# Design review: a nanobody against a Nostoc ArnR1-like protein

The target is an ArnR1-like winged helix-turn-helix domain-containing protein from an unclassified Nostoc.

Target sequence: MDFNQIEKVFDIASKLIQSSEENPKLTVYHLIYDNAGLGHVELEQTLVLLKESDLISFRAKVFNDLDPIYLTHKGLQKYLQLRQARE

Starting nanobody, numbered sequentially along its chain: EVQLVESGGGVVQPGGSLRLSCAASGFTFSSYFMAWYRQAAGIERELIASIGPSGITVYVDSVKGRFTISRDNSENTMYLQMNSLRAEDTGLYYCARTEGFLFPADYWGQGTLVTVSS

Modelled complex:
């Protein structure tokens, strides 16, 4: 697994969450999977690393297609920082 | 006080192997991300490998398949096994602690020198 993959997944997840009309904003595992271009094992490991970094939040020990995934406060701040640096 | 002490650097021939160690103290080692950085002469430090609290590992492409990061939480120690060493791997290798991916290192060791030359 490489660092670019982790950043890519974080960007995908953040964009999906931020486009949500839910309150609190969320995405689900299946939507990230459909956009990431990764196998399930790699994606699940990447999501665990993002949770351990306090960037995203989810309950799962075993991922389900509809398990909700949220941005943490730190995750939102980091996403906005990275997006601003791109613009 | 947080301390990170690297060891295991030395001189090896191309294709050789070395194992680096990082002894950690002053914090709950098992709860933190740990990383290895390297610095060649005249170049900024580069992140080469990281390991999370759960043991999931990440590498840059240039070391993937040759280097293995690991941790022993009972010994408060992180390792870097370096195989198939190349001249371009020469540099000062630093142990670092981070809060997670996409965050900068907050504590560093002194570095251990690895020289790959025939």
């Amino acid at each position: 697994m490489d660092f670019n993959q982790i950043e890519k997944v974080f960007d995908i997840a953040s964009k999906l969450i931020q486009s949500s009309e839910e309150n609190p904003k969320l995405t689900v595992y299946h939507l990230i999977y459909d956009n990431a271009g990764l196998g399930h094992v790699e994606l699940e490991q990447t999501l665990v690393l993002l949770k351990e970094s306090d960037l995203i939040s989810f309950r799962a020990k075993v991922f389900n297609d509809l398990d909700p995934i949220y941005l943490t406060h730190k995750g939102l701040q980091k996403y906005l920082q990275l997006r601003q640096a791109r613009e | 006080e947080v301390q990170l002490v690297e060891s295991g650097g030395g001189v090896v021939q191309p294709g050789g192997s070395l194992r680096l160690s990082c002894a950690a103290s002053g914090f709950t080692f098992s709860s933190y991300f740990m990383a290895w950085y390297r610095q060649a002469a005249g170049i900024e430090r580069e992140l080469i490998a990281s390991i999370g609290p759960s043991g999931i590992t990440v590498y840059v492409d240039s070391v993937k398949g040759r280097f293995t990061i690991s941790r022993d939480n009972s010994e408060n120690t992180m390792y870097l096994q370096m195989n198939s060493l190349r001249a371009e791997d020469t540099g000062l290798y630093y142990c670092a602690r981070t809060e997670g991916f996409l965050f900068p290192a907050d504590y560093w060791g002194q570095g251990t020198l690895v020289t790959v030359s025939s």

All structures and outcomes described here are computed predictions, and none has been confirmed by experiment.

## Gly52→Ile/Pro104→Phe

With Gly52→Ile/Pro104→Phe, the binder is predicted to hold the target far less firmly than the starting design does. Gly52 in CDR2 only grazes target Glu52, and Pro104 in CDR3 has no consistent contact. Both replacements add bulk, but the variant cannot be placed reliably on the target, so contacts cannot apportion the loss. Neither is kept.

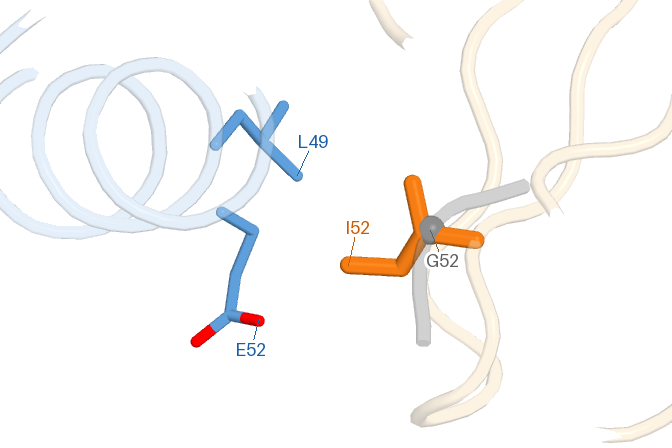
Gly52→Ile near target Leu49 and Glu52, with the old side chain in gray, the new one in orange and target residues in blue. Throughout, dashed lines are the polar contacts of just the one model drawn; the text counts only contacts that most of the models share.

## Gly52→Ile

With Gly52→Ile alone, predicted binding suffers. Isoleucine packs against target Leu49 and Glu52, but binder Ile56 and Pro53 lose their respective contacts with those residues, and binder Lys64 loses its salt bridge to target Asp2. The branched side chain seems to crowd out its neighbors, and glycine stays.

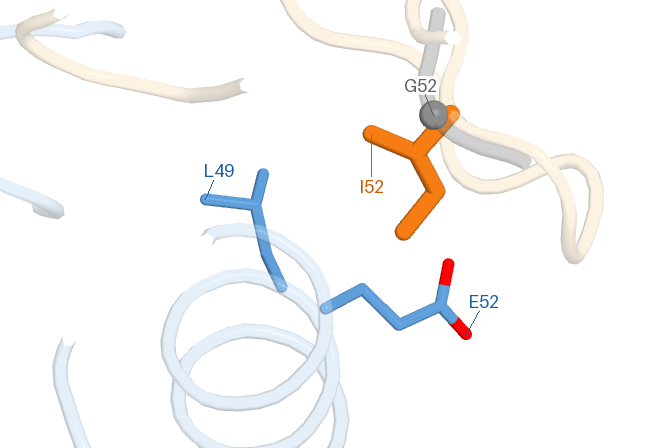
Gly52→Ile beside target Leu49 and Glu52.

## Phe33→Glu/Val58→Asp

The computed binding outlook for Phe33→Glu/Val58→Asp is strongly negative. Phe33 in CDR1 normally lies against target Leu49 and Glu52, and Val58 in CDR2 against target Asp2, Phe3 and Ile6. The variant has no dependable pose and is dropped. Carboxylates probably suit neither patch, since each combines hydrophobic surface with an acidic residue.

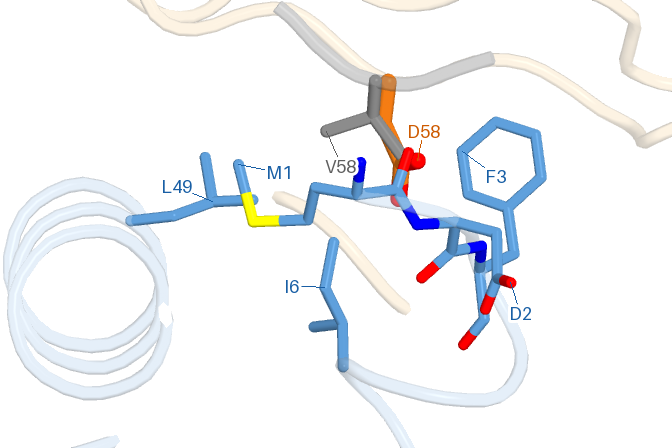
Val58→Asp among target Met1, Asp2, Phe3, Ile6 and Leu49.

## Gly100→Ser

In the prediction, the Gly100→Ser variant seems to bind less strongly than the best design so far. This CDR3 replacement turns a glancing contact with target Ser53 into packing, but binder Phe101 loses its backbone hydrogen bond to that serine. The Lys64 salt bridge to target Asp2 also goes. A side chain here may disturb the loop's fit, and Gly100 remains.

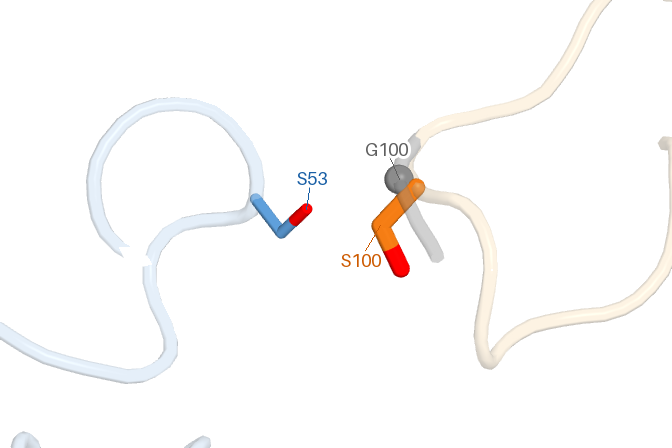
Gly100→Ser next to target Ser53.

## Tyr59→Ile/Phe103→Gln

Relative to the best design so far, Tyr59→Ile/Phe103→Gln gives a poorer predicted binder. Position 59 in CDR2 keeps its hydrogen bond to target Met1, which uses only backbone atoms. In CDR3, Phe103 rests on target Leu55 and Lys78, whereas glutamine merely brushes target Ser53, Leu55 and Lys74. Binder Val58 gains contact with target Met1, and Lys64 loses its salt bridge. Lost aromatic packing is a plausible cause, though neither replacement is tested alone. Both are dropped.

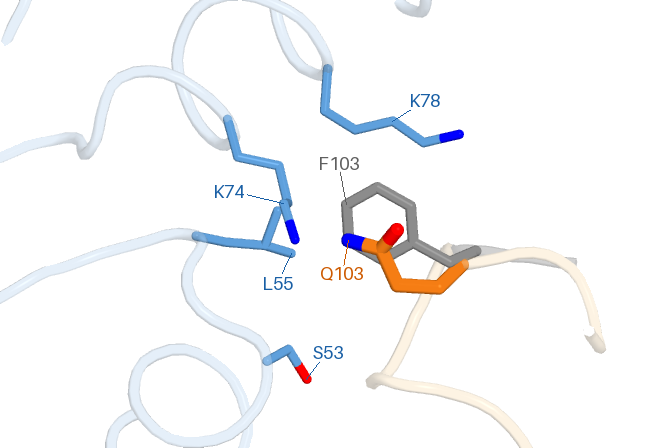
Phe103→Gln with target Ser53, Leu55, Lys74 and Lys78.

## Pro53→Asn/Phe101→Tyr

Pro53→Asn/Phe101→Tyr on the binder brings predicted binding down. In CDR3, Tyr101 preserves the packing against target Phe3 and Ile6 and the backbone bond to target Ser53, adding a hydrogen bond to the backbone of Phe3. In CDR2, Asn53 gives up most of proline's contact with target Glu52. That loss, or the cost of burying a hydroxyl, may outweigh the new bond. The starting design stands.

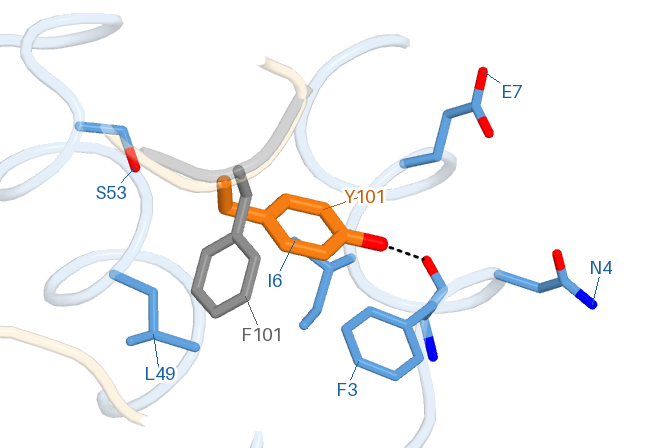
Phe101→Tyr among target Phe3, Ile6, Glu7, Leu49 and Ser53.

## Pro53→Leu

With Pro53→Leu, the binder is predicted to hold the target more firmly. Leucine still packs against target Glu52 and adds a backbone hydrogen bond to it. Proline has no amide hydrogen, so replacing it plausibly frees a donor for the carboxylate, while leucine's side chain maintains the packing. Leu53 is carried forward.

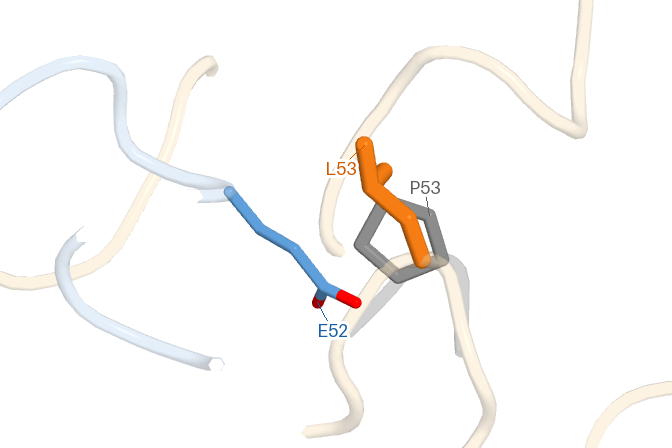
Pro53→Leu beside target Glu52.

## Leu102→Gln/Phe103→Lys

As for Leu102→Gln/Phe103→Lys, predicted binding suffers badly against the Leu53 design. Leu102 in CDR3 normally sits among target Glu7, Phe10, Leu55 and Lys78, with a backbone hydrogen bond to that lysine. Phe103 covers target Leu55, Lys74 and Lys78. The variant yields no trustworthy pose and is discarded. Polar side chains probably forfeit hydrophobic packing, and Lys103 may also repel the target's lysines.

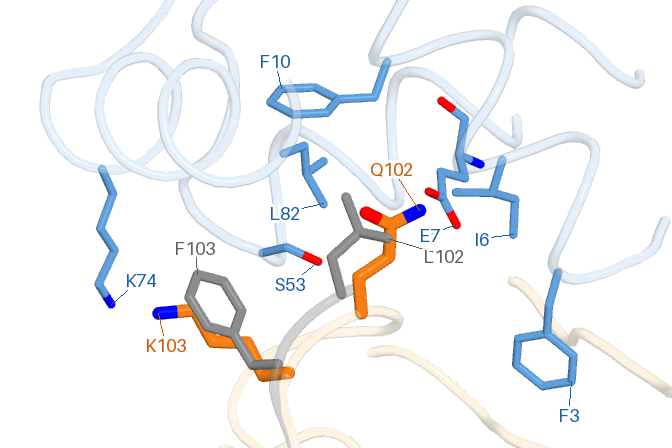
Leu102→Gln/Phe103→Lys laid onto the earlier design's pose, near target Glu7, Phe10, Ser53 and Lys74.

## Gly100→Ala/Phe103→Met

The modelled binding outlook for Gly100→Ala/Phe103→Met is negative. Alanine packs against target Ser53 more than glycine does, but methionine holds none of phenylalanine's contacts steadily. Binder Glu99 loses its salt bridge to target Lys74, while Lys64 picks up target Met1. A flexible chain may be a poor substitute for the ring, although Ala100 could also contribute. Neither is kept.

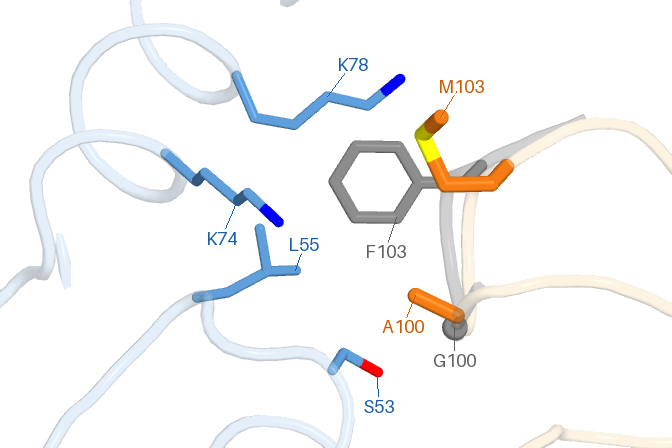
Gly100→Ala/Phe103→Met with target Ser53, Leu55, Lys74 and Lys78.

## Ser50→Val/Ile56→Glu

The Ser50→Val/Ile56→Glu variant appears, as modelled, to bind far less strongly than the best design so far. Both positions lie in CDR2. Valine meets target Phe3 as serine does. Glu56 retains isoleucine's contacts with target Gln45 and Leu49 but loses Val48, and the backbone bond from binder Tyr59 to target Met1 disappears. A charge on this largely hydrophobic helix face is the likelier cause, though it is not isolated. Both are dropped.

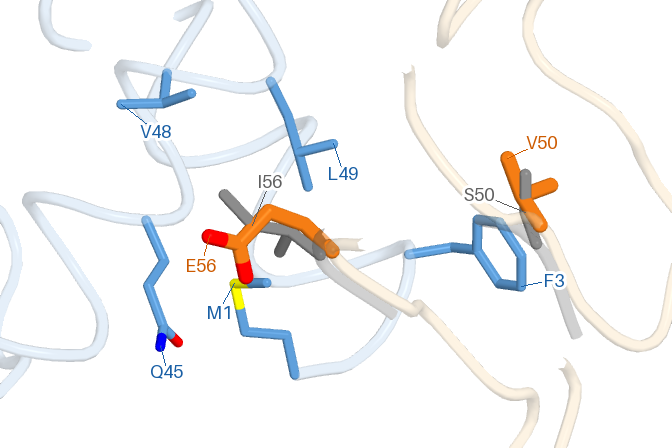
Ser50→Val/Ile56→Glu with target Met1, Phe3, Gln45, Val48 and Leu49.

## Phe33→Tyr

Relative to the best design so far, Phe33→Tyr makes a far poorer predicted binder. Tyrosine hydrogen-bonds to target Glu52 and the backbone of target Leu49. It still packs against Glu52 but no longer against Leu49, and binder Leu102 loses its packing against target Lys78. The new bonds apparently fail to repay the lost packing and the removal of water from the hydroxyl. Phe33 stays.

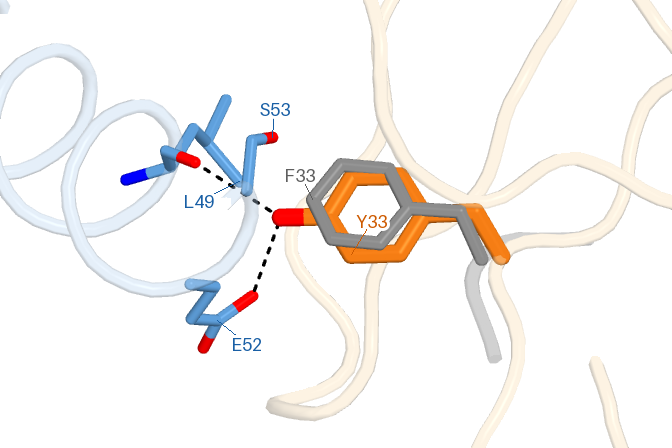
Phe33→Tyr near target Leu49, Glu52 and Ser53.

## Gly52→Ile alongside Leu53

Gly52→Ile on the Leu53 binder sends predicted binding sharply down. Where glycine skims target Leu49 and Glu52, isoleucine presses on both, and binder Ile56 again loses Leu49. New contacts from Phe33 to target Ser53 and from Phe101 to target Leu49 do not compensate. The repeated pattern supports crowding as the explanation, and glycine is retained.

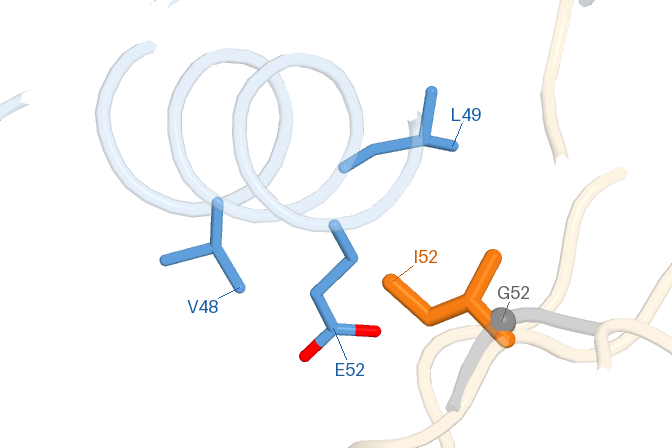
Gly52→Ile with target Val48, Leu49 and Glu52.

## Leu53→Val/Phe103→Ser

With Leu53→Val/Phe103→Ser, the binder is expected to hold the target less firmly. The shorter valine keeps the backbone bond to target Glu52 but loses the packing. Serine exchanges the ring's contacts with target Leu55, Lys74 and Lys78 for a hydrogen bond to Lys74. Either loss of surface could matter, and neither replacement is kept.

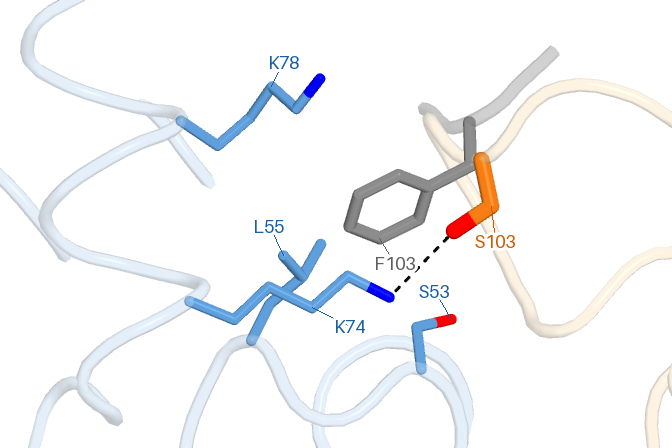
Phe103→Ser near target Ser53, Leu55, Lys74 and Lys78.

## Gly52→Asp

In the case of Gly52→Asp, predicted binding suffers greatly, and the complex has no reliable arrangement. Glycine lies close to target Leu49 and Glu52, so aspartate would probably bring both crowding and charge repulsion. It is discarded.

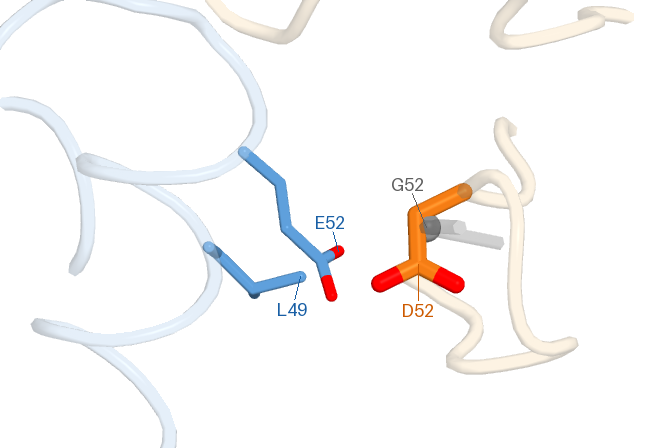
Gly52→Asp beside target Leu49 and Glu52.

## Val58→Met/Phe103→Trp

The computed binding outlook for Val58→Met/Phe103→Trp is positive. The longer methionine keeps target Phe3 and Ile6, leaves Asp2 and reaches Leu49, giving it wholly hydrophobic partners. Tryptophan preserves the packing against target Leu55, Lys74 and Lys78, and its ring NH allows a hydrogen bond to the backbone of target Ser53.

Elsewhere, binder Phe101 gains target Leu50, Glu99 loses its salt bridge to target Lys74, and Leu102 loses target Glu7 and Leu55. Either replacement or both could drive the gain, and both join Leu53 in the best design so far.

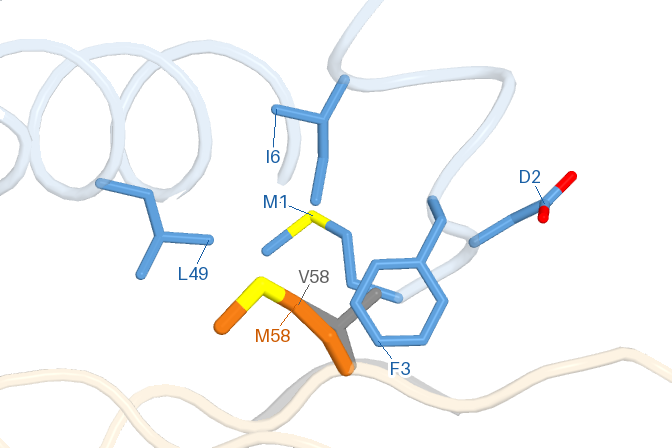
Val58→Met among target Met1, Asp2, Phe3, Ile6 and Leu49.

## Ser54→Lys

The Ser54→Lys variant seems, by prediction, to bind about as strongly as the best design so far. This CDR2 position loses its side-chain hydrogen bond to target Glu52 but keeps the backbone one, suggesting that the hydroxyl is dispensable or that lysine's charge offsets its loss. Ser54 stays.

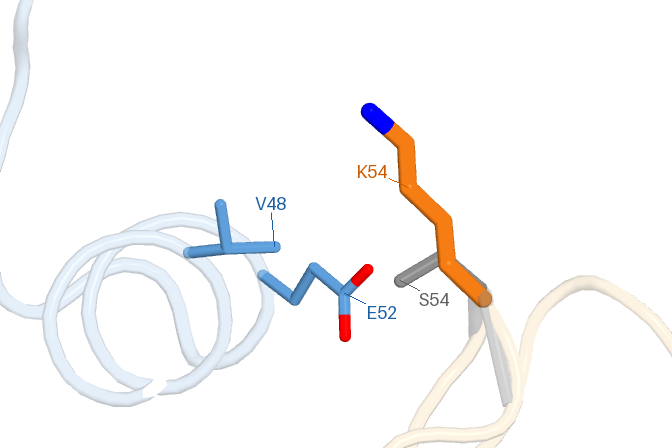
Ser54→Lys near target Val48 and Glu52.

## Leu53→Thr/Ile56→Arg

Compared with the best design so far, Leu53→Thr/Ile56→Arg gives a much poorer predicted binder. It removes the side chains that pack against target Glu52 and against target Gln45, Val48 and Leu49, and no convincing pose emerges. Arginine may fit the hydrophobic patch as poorly as glutamate appears to, but threonine could share responsibility. Both are dropped.

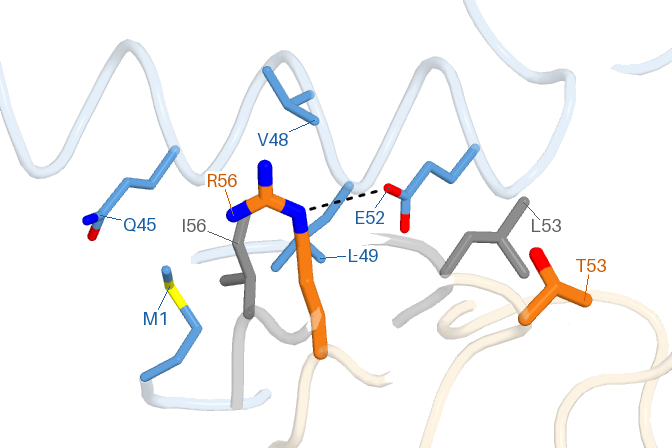
Leu53→Thr/Ile56→Arg with target Gln45, Val48, Leu49 and Glu52.

## Leu102→Thr/Trp103→Tyr

Leu102→Thr/Trp103→Tyr on the binder takes predicted binding far down. Threonine keeps target Lys78 but loses Phe10. Tyrosine lacks tryptophan's packing and hydrogen bond, only brushing target Ser53, Asp54 and Lys74, and binder Phe101 loses target Leu50. CDR3 appears to lose much of its hydrophobic grip, and neither replacement is kept.

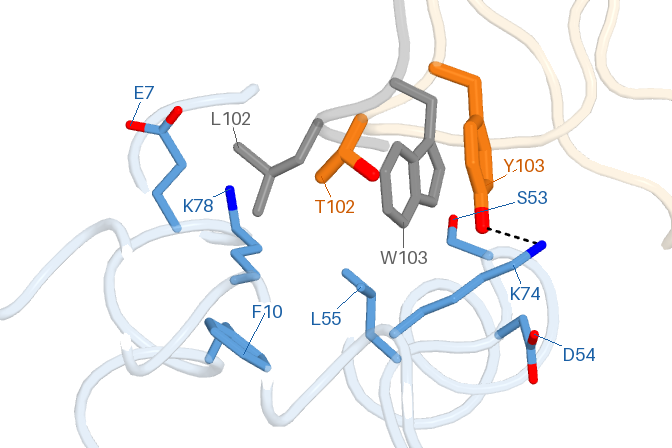
Leu102→Thr/Trp103→Tyr with target Phe10, Ser53, Asp54, Leu55, Lys74 and Lys78.

## Final design: Pro53→Leu/Val58→Met/Phe103→Trp

The best design overall carries Pro53→Leu/Val58→Met/Phe103→Trp. It is predicted to bind far better than the starting nanobody, with a confidently modelled interface.

Final sequence: EVQLVESGGGVVQPGGSLRLSCAASGFTFSSYFMAWYRQAAGIERELIASIGLSGITMYVDSVKGRFTISRDNSENTMYLQMNSLRAEDTGLYYCARTEGFLWPADYWGQGTLVTVSS

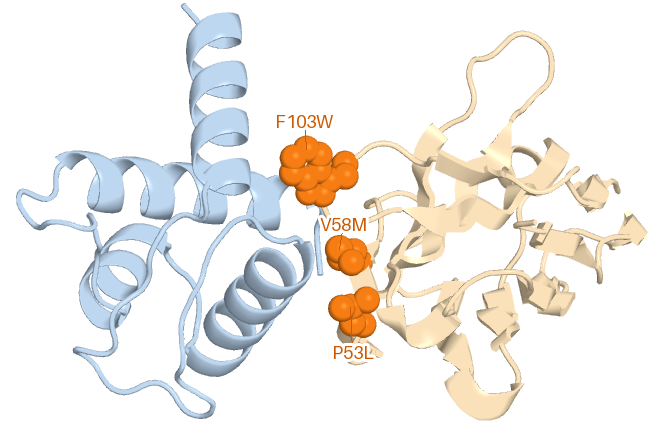
The whole final complex, with the target in pale blue, the binder in pale orange and side chains that differ from the start as orange spheres.

## What this target wants from a binder

The predictions favor hydrophobic coverage of target Phe3, Ile6, Val48 and Leu49, supplied by binder Phe33, Ile56, Met58 and Phe101, with framework Leu47 and Val60 also against Phe3. In CDR3, they favor leucine at 102 against target Phe10 and Lys78, and a large aromatic at 103 across target Leu55, Lys74 and Lys78. Tryptophan fills that role in the best design, though its benefit is seen only together with Met58.

The favored hydrogen bonds mostly involve backbone atoms: binder 53 and 54 to target Glu52, binder 57 and 59 to target Met1, and binder 101 and 103 to target Ser53. Leucine suits position 53, apparently by offering both a free amide and packing, while position 54 tolerates lysine.

The predictions argue for keeping glycine at binder positions 52 and 100 and avoiding tyrosine at 33. On the evidence of paired replacements, they also disfavor charges at 33, 56 and 58, and polar side chains at 102 and 103. A new hydrogen bond is a poor trade on this target when the variant gives up hydrophobic packing and gains none in return.